A glutamate sits midway along a β-strand of the target, an acyl-CoA thioesterase from Nocardiaceae, and offers its negative charge to a 73-residue minibinder lying alongside. Every structure and binding outcome described here comes from a model, not from a measurement.

Target sequence: MGKTYTCEIEVRWADFDQLGHVNNVKYLEYAQEARIRFFSACLHEAFGRRESRMVIRKNEIEYLRPYDDLTEPLYIDIELTNIGRTSYTVRHRMHSAAGVVFAQAEAVMVNFDPRTGTSIPLSGGERAALLDYLVEESVN

Starting binder: MARKLEREAEVPAPPGEQHQYFTDAMYSILEEFPDIRKLQLDQDDNNLRVIAEAIDRDGEEYIVEESVRLIEQ

Predicted complex (target, then binder):
């Protein structure tokens, strides 16, 4: 049932550290870019002009293998693993074309009112759009 | 057995700008401990908690835990 959104991230020479690997900080920036593209391509109609109200409450990243070959495109798969009352959880899998996984990340996005500093419920329309991307959480 | 480094900080920040301070905290940890296996950030109101699982040059694991309190301007 759940769809996966996939995008290609443009990795630059400046992103590499002196050890020849992508700087670990850059993976967080790539994840953010992927979330922005996902929102624009898949969620924008349901969320409208309120995309700027989503903030990260929790962020987790595991670094599995170094990305060290600029000739290999970097892809990020985005899936949702949870949809709550005010939040949803985005899983990012950062991989090569051959399926080698460099990093995995999860971010909890919260629907947030910046004027009051409080979370607010997701609307029915927003939840419906998110449901299209909700995958079964697998532990096996 | 992994050793643990615990740290605390207070940071002036207005409400609604926590993302930038998340980014700054992550940069600081990643710059100081370059061989991170896993990084977790957890924000609740004005408190940020950062937990990093790191490996030193000898391959030994250690934990860095940093608690950041955001202070209203």
């Amino acid at each position: 049932m759940g769809k996966t959104y996939t995008c290609e991230i443009e990795v630059r020479w400046a992103d590499f550290d002196q050890l020849g690997h992508v700087n670990n900080v850059k993976y967080l920036e790539y994840a953010q870019e992927a979330r922005i593209r996902f929102f624009s391509a898949c969620l924008h109609e349901a969320f409208g002009r309120r995309e700027s109200r989503m903030v990260i409450r929790k962020n987790e990243i595991e670094y599995l293998r170094p990305y060290d070959d600029l000739t290999e495109p970097l892809y990020i798969d985005i899936e949702l693993t949870n949809i709550g009352r005010t939040s949803y959880t985005v899983r990012h899998r950062m991989h090569s074309a051959a399926g080698v996984v460099f990093a995995q990340a999860e971010a909890v996005m919260v629907n947030f009112d910046p004027r009051t500093g409080t979370s607010i419920p997701l609307s029915g329309g927003e939840r419906a759009a998110l449901l299209d991307y909700l995958v079964e959480e697998s532990v096996n | 057995m992994a050793r643990k480094l615990e740290r605390e900080a207070e940071v002036p920040a207005p409400p609604g700008e926590q993302h930038q301070y998340f980014t700054d905290a992550m940069y600081s940890i990643l710059e100081e401990f370059p061989d991170i296996r896993k990084l977790q950030l957890d924000q609740d109101d004005n408190n940020l908690r950062v937990i990093a699982e790191a490996i030193d040059r000898d391959g030994e694991e250690y934990i860095v835990e940093e608690s950041v309190r955001l202070i209203e301007q």

That glutamate is target Glu60, and it forms a salt bridge with binder Lys38. Around it, the binder's second strand pairs with the target's strand: binder Arg37, Leu39, Leu41 and Gln43 make backbone hydrogen bonds to target Tyr63, Ile61, Asn59 and Arg57, respectively. The binder's first helix rests against a target helix carrying Asn24, Val25, Leu28 and Glu29.

Each trial edits the reference, meaning the best design so far, and is compared with it. Edited residues always belong to the binder.

## Trial 1: Helix and strand

The edits are Phe22→His, Leu30→Gln, Lys38→Ala and Leu41→Glu. Phe22 has no steady partner, Leu30 rests on target Asn24 and Val25, Lys38 meets target Glu60 and Glu62, and Leu41 pairs with target Asn59.

If these edits go ahead, the reference is predicted to remain by far the better binder. The variant cannot be placed reliably. Losing both nonpolar packing and a salt bridge may explain this, but the effects cannot be separated.

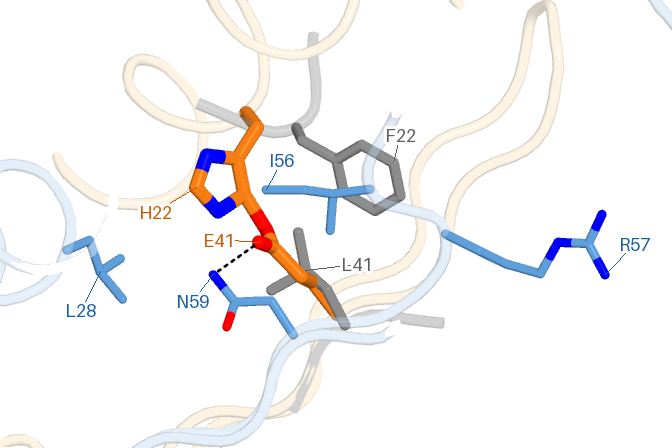
Leu41→Glu and Phe22→His, with old side chains in gray, new ones in orange, and target Leu28, Ile56, Arg57 and Asn59 in blue. The close-ups each come from a single predicted structure, whose polar contacts are dashed; a bond that most other predictions lack is treated as absent in the text.

## Trial 2: Mostly along the strand

This trial combines His19→Ile, Leu39→Arg, Leu41→Ile and Asp42→Trp. His19 makes no lasting contact, while the others lie against target Ile61, Asn59 and Lys58, respectively.

Predicted binding after these edits is greatly reduced, and no dependable bound arrangement emerges. A charged arginine beside nonpolar target Ile61 is one plausible cause.

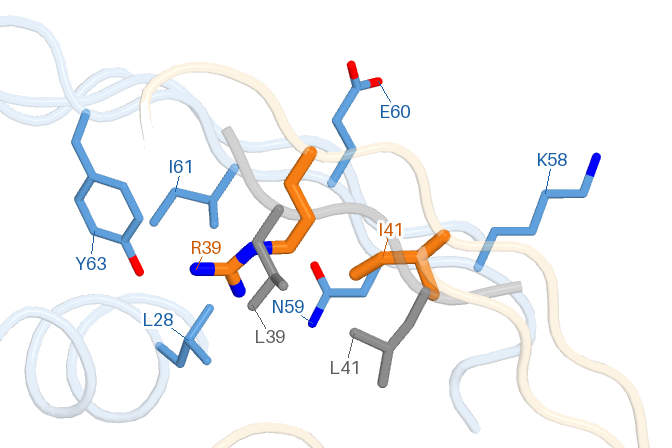
Leu39→Arg and Leu41→Ile, overlaid on the reference pose, near target Leu28, Asn59, Ile61 and Tyr63.

## Trial 3: Lysine to asparagine

Lys38→Asn alone replaces the side chain that lies across target Glu60 and Glu62 and pairs its charge with Glu60.

Assessed for binding, the variant is expected to hold the target far less strongly than the reference. Its position becomes uncertain. Asparagine is short and neutral, so this acidic patch probably calls for reach, positive charge or both.

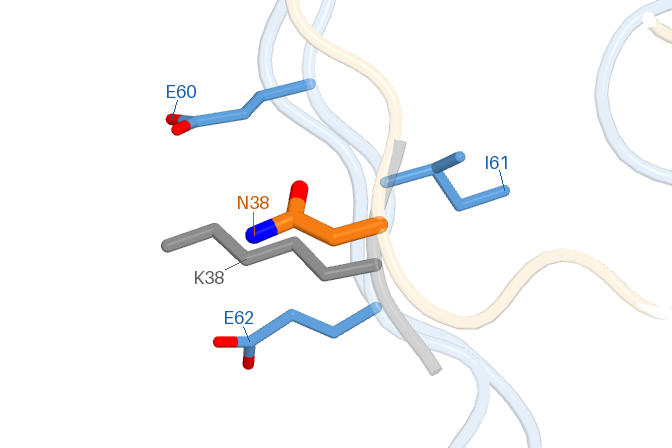
Lys38→Asn beside target Glu60, Ile61 and Glu62.

## Trial 4: Branched side chains

The edits are Met26→Asn, Arg37→Val, Leu39→Ile and Gln43→Ile. Met26 grazes target Leu28, and the others bond through their backbones to target Tyr63, Ile61 and Arg57.

Modelling suggests much poorer binding and finds no convincing pose. Valine and isoleucine generally favor strands, but that tendency appears insufficient in this combination.

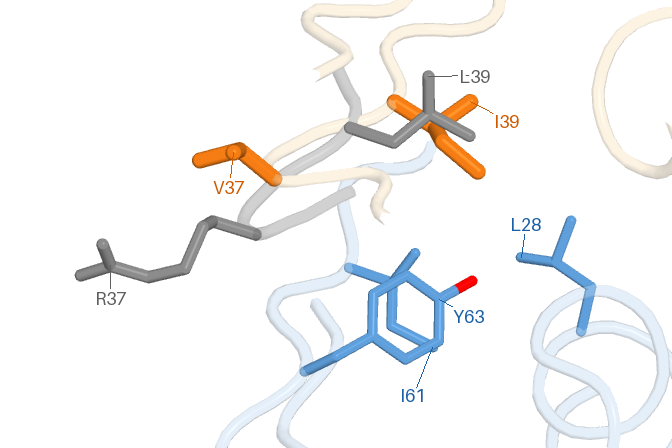
Leu39→Ile and Arg37→Val near target Leu28, Ile61 and Tyr63.

## Trial 5: Loop, helix and strand

Here Gly16→Phe joins Leu30→Met, Arg37→Lys and Leu41→Phe. Gly16 sits in a loop without steady target contact, Leu30 touches target Asn24 and Val25, and Arg37 and Leu41 pair with target Tyr63 and Asn59.

Following these edits, the target is predicted to be bound worse than by the reference. The pose is too uncertain for contacts to explain why. Replacing a flexible glycine might strain the loop.

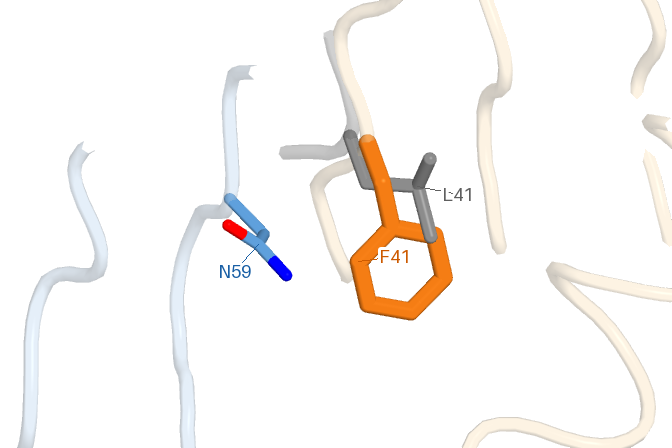
Leu41→Phe beside target Asn59.

## Trial 6: Neighboring strand positions

The edits are Met26→Leu, Arg37→Gln, Lys38→Arg and Leu39→Pro. Met26 brushes target Leu28, Lys38 bridges to target Glu60, and Arg37 and Leu39 pair with target Tyr63 and Ile61.

With these edits in place, the reference is expected to be much the stronger binder. The variant has no well-defined placement. Proline is the leading suspect, since it lacks the backbone NH that strand pairing uses.

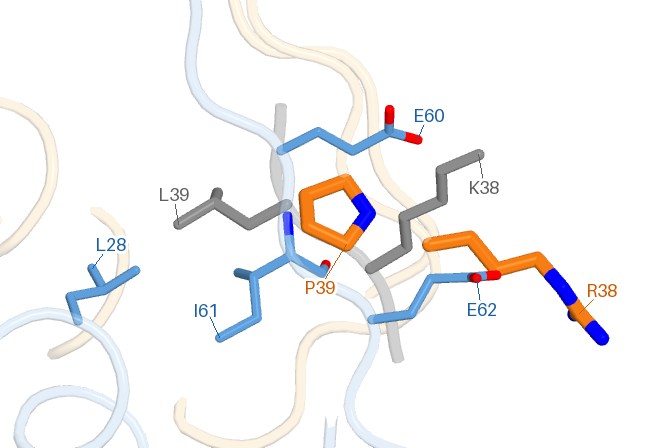
Leu39→Pro and Lys38→Arg, overlaid on the reference pose, near target Leu28, Glu60, Ile61 and Glu62.

## Trial 7: The end of the strand

Asp42→Glu and Gln43→Leu come together. Asp42 leans on target Lys58, and Gln43 makes a backbone hydrogen bond with target Arg57.

Computed binding after this pair is greatly improved, and the variant becomes the reference. Both contacts persist. Binder His19 now reaches target Val55, and binder Phe22 settles against target Ile56 and Arg57. Binder Tyr27 loses its hydrogen bond to target Glu29, and binder Leu30 leaves target Asn24. The gain may come from better seating of the helix, though neither edit can be credited alone.

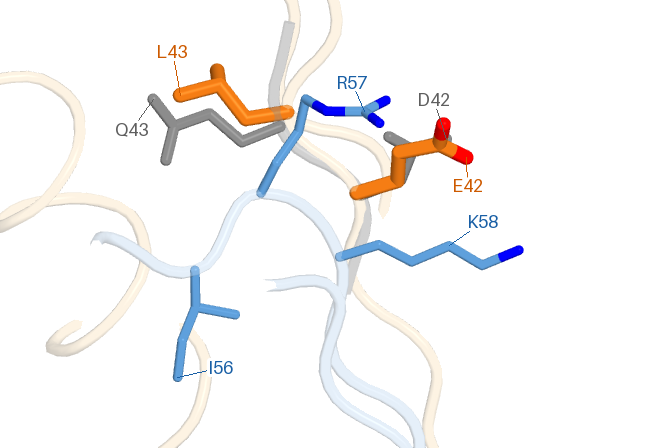
Asp42→Glu and Gln43→Leu beside target Ile56, Arg57 and Lys58.

## Trial 8: A helix glutamate

Glu31→Ile changes a helix residue with no regular target contact.

In the binding prediction, the variant holds about as strongly as the reference, which is retained. Ile31 only skims target Val25, and binder Glu42 gains a salt bridge to target Arg57. The new nonpolar side chain probably buries too little surface to matter.

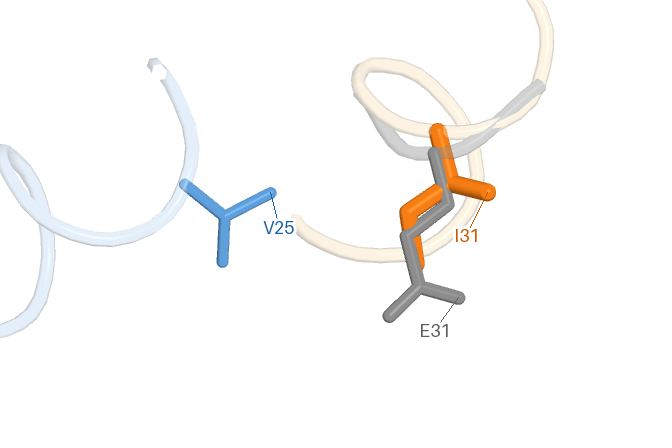
Glu31→Ile near target Val25.

## Trial 9: Aromatic rings and an acid

The edits are Phe22→Trp, Tyr27→Phe, Leu39→Glu and Leu41→Phe. Phe22 lies along target Ile56 through Asn59, Tyr27 covers target Val25 and Leu28, and the leucines pair with target Ile61 and Asn59.

The calculation suggests far poorer binding, with no trustworthy pose. Larger side chains could crowd the interface, or Glu39 could bring charge into nonpolar surroundings.

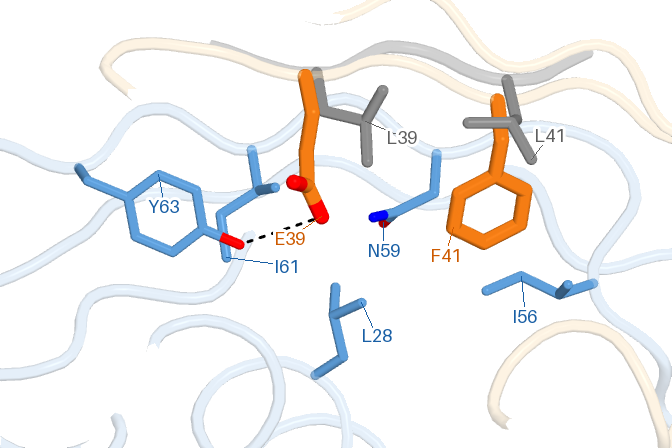
Leu39→Glu and Leu41→Phe among target Leu28, Ile56, Asn59, Ile61 and Tyr63.

## Trial 10: Lysine to arginine

Lys38→Arg, now on its own, revisits the residue facing target Glu60 and Glu62.

Following this edit, the target is expected to be bound about as well as before, so lysine stays. Arg38 keeps the salt bridge to target Glu60. Set beside the asparagine result, this suggests that a long, positive side chain is what counts.

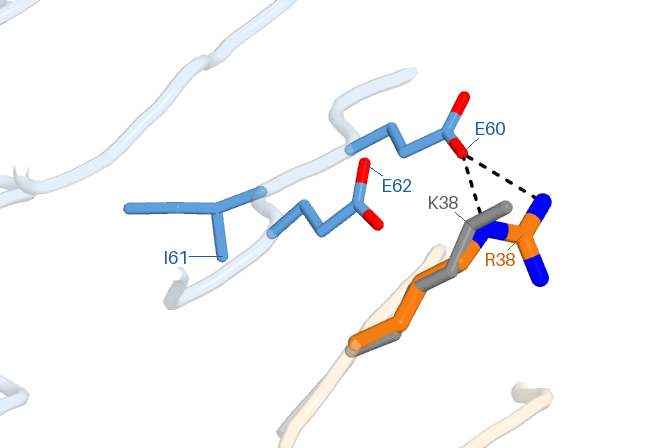
Lys38→Arg beside target Glu60, Ile61 and Glu62.

## Trial 11: Glutamate to leucine

Glu42→Leu puts a nonpolar side chain where the acid rests against target Lys58.

If this edit is made, the reference is predicted to bind far better than the variant. Leu42 still touches target Lys58, but the binder loses packing from His19 to target Val55, Phe22 to target Arg57, and Tyr27 to target Leu28. Binder Leu30 regains target Asn24, and binder Gln40 hydrogen-bonds to target Glu60. Leucine may suit this basic patch poorly and unseat the helix indirectly.

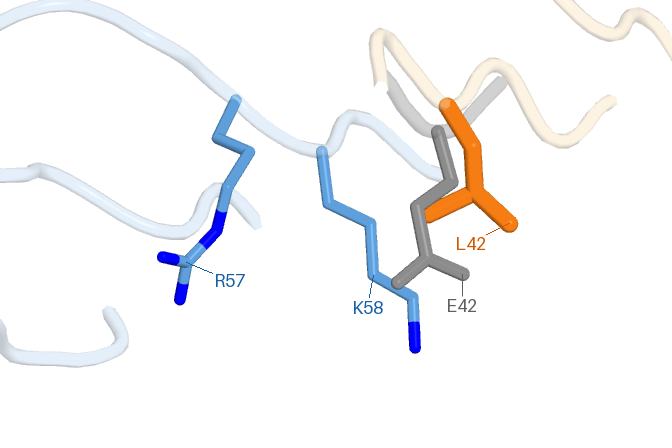
Glu42→Leu beside target Arg57 and Lys58.

## Trial 12: The middle of the helix

Met26→Tyr replaces a flexible side chain that now nestles against target Leu28 and Asn59.

Modelled binding after the edit is reduced. The binder shifts, with Tyr26 hydrogen-bonding to target Asn24 and touching target Val25 and Tyr63. Despite other new contacts, binder His19 leaves target Val55, and binder Phe22 leaves target Ile56 and Arg57. The rigid ring probably cannot fit where methionine does.

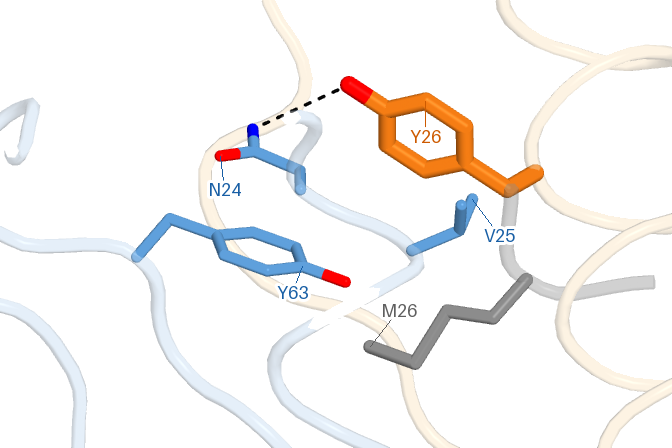
Met26→Tyr, with the old binder overlaid on the new pose, near target Asn24, Val25 and Tyr63.

## Trial 13: Histidine to phenylalanine

His19→Phe changes the helix residue lying on target Val55.

This variant is predicted to bind more strongly than the reference and takes its place. Phe19 keeps target Val55 and adds target Phe112, while binder Glu42 forms a salt bridge to target Arg57. A fully nonpolar ring likely matches the valine and phenylalanine better than polar histidine does.

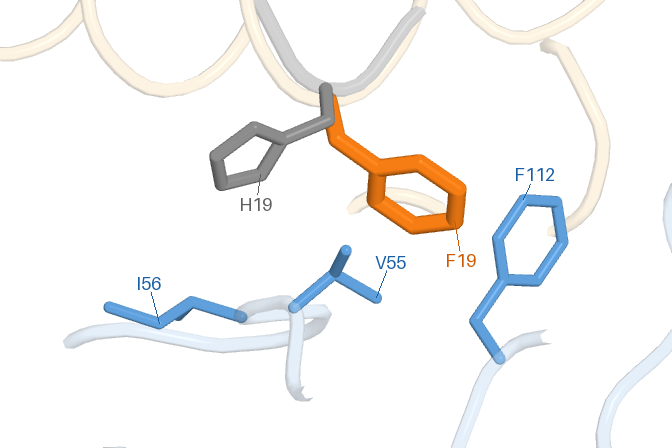
His19→Phe beside target Val55, Ile56 and Phe112.

## Trial 14: Across the sheet

The edits are Ala13→Val, Gln40→Ser, Leu41→Met and Ser67→Asp. Gln40 rests on target Glu60 and Leu41 pairs with target Asn59. Ala13 and Ser67, on other strands, have no steady target contact.

The model suggests better binding, and all these edits enter the reference. Ser40 hydrogen-bonds to target Glu60, Met41 preserves the backbone pairing, and binder Phe19 also reaches target Arg57. The serine's bond may help, but even Val13 and Asp67, still without target partners, could contribute through the fold.

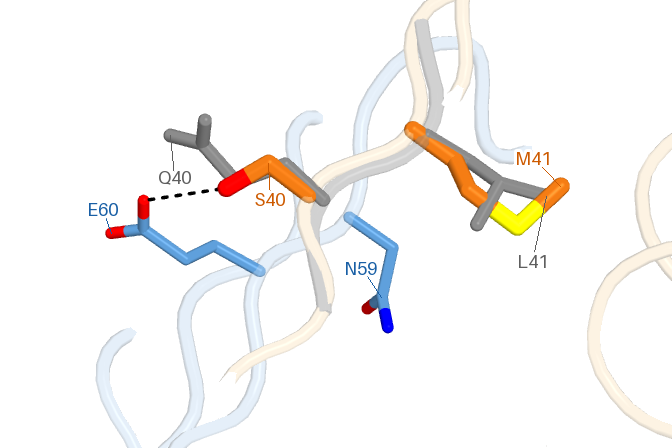
Leu41→Met and Gln40→Ser beside target Asn59 and Glu60.

## Trial 15: Strand and loop

This trial makes Arg37→His, Leu39→Ile, Glu42→Met and Arg57→His. Arg37 and Leu39 pair with target Tyr63 and Ile61, and Glu42 meets target Arg57 and Lys58. The binder's own Arg57 is a loop residue without lasting target contact.

Following these edits, predicted binding roughly equals that of the reference, and none is kept. The backbone bonds survive, and Met42 touches target Lys58 without the salt bridge to target Arg57. Unless the other edits compensate, charge at binder position 42 seems dispensable, so leucine's earlier difficulty may lie in its branched shape.

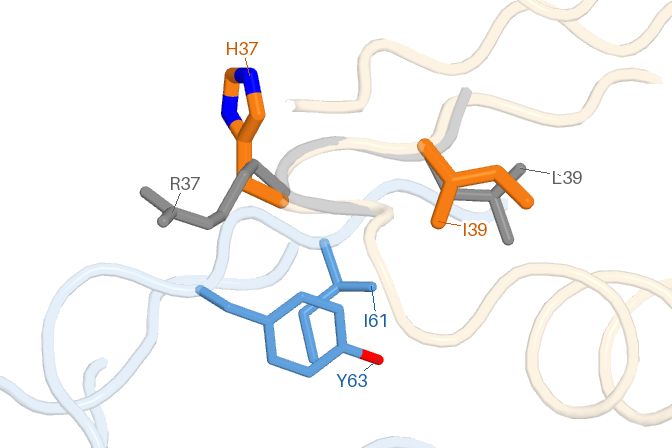
Arg37→His and Leu39→Ile beside target Ile61 and Tyr63.

## Trial 16: Moving a branch

Leu30→Ile reshapes a side chain that touches target Val25, Leu28 and Tyr63.

If this edit goes ahead, the variant is expected to roughly match the reference as a binder, so leucine remains. Ile30 trades target Tyr63 for Asn24. Binder Ile36 loses a backbone hydrogen bond to target Asn24, and binder Phe19 slips off target Arg57. Either isomer apparently covers the nonpolar patch adequately.

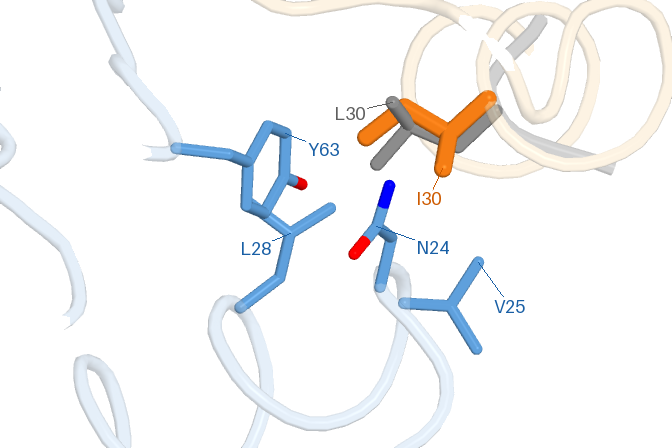
Leu30→Ile among target Asn24, Val25, Leu28 and Tyr63.

## Trial 17: Both ends of the helix

Phe19→Ile accompanies Leu30→Ser. Phe19 contacts target Val55, Arg57 and Phe112, while Leu30 contacts target Val25, Leu28 and Tyr63.

Predicted binding after these edits is sharply reduced. The binder moves: Ile19 meets target Gln32, Ser30 has no steady partner, and binder Phe22 loses target Arg57 and Lys58. Shrinking both side chains probably loosens the helix, although their shares are unknown.

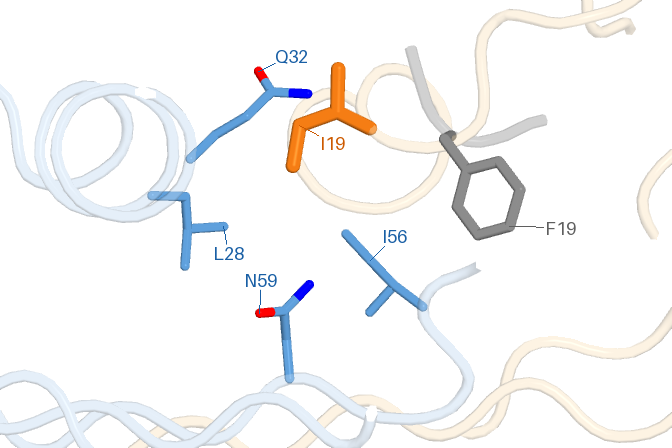
Phe19→Ile, with the old binder overlaid on the new pose, near target Leu28, Gln32, Ile56 and Asn59.

## The resulting design

The best design overall is that of trial 14, carrying Ala13→Val, His19→Phe, Gln40→Ser, Leu41→Met, Asp42→Glu, Gln43→Leu and Ser67→Asp. It is predicted to bind far better than the start, and its interface is modelled with confidence.

Final binder: MARKLEREAEVPVPPGEQFQYFTDAMYSILEEFPDIRKLSMELDDNNLRVIAEAIDRDGEEYIVEEDVRLIEQ

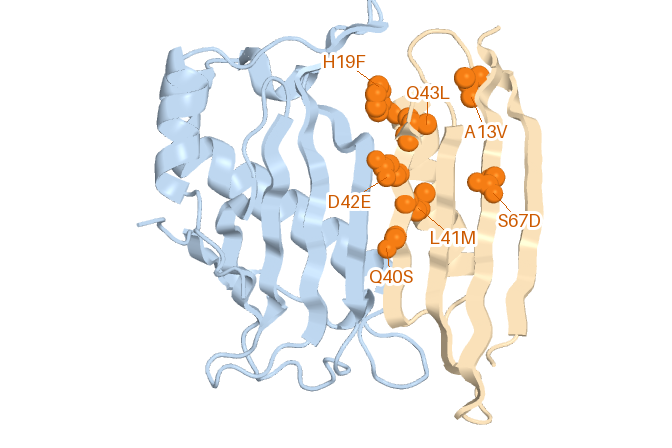
The whole final complex, with the target in pale blue, the binder in pale orange, and side chains that differ from the start as orange spheres.

## What this target wants

The predictions favor a binder strand whose backbone at positions 37, 39, 41 and 43 pairs with target Tyr63, Ile61, Asn59 and Arg57. Between these, binder position 38 does best with lysine or arginine for target Glu60, and serine at 40 can hydrogen-bond to the same acid. Binder position 42 appears to suit a long, flexible side chain against target Lys58, either glutamate or perhaps methionine. Glutamate there with leucine at 43 gives the largest predicted gain.

On the binder helix, the predictions favor a largely nonpolar face. Phenylalanine at 19 covers target Val55 and Phe112, and leucine or isoleucine at 30 covers target Val25 and Leu28. Between them, binder Phe22 lies along the target strand, while binder Met26 and Tyr27 meet target Leu28.

Single edits argue against asparagine at binder position 38, leucine at 42 and tyrosine at 26. With less certainty, because these edits come in groups, the predictions also disfavor proline or a charged residue at 39, and smaller side chains at both 19 and 30.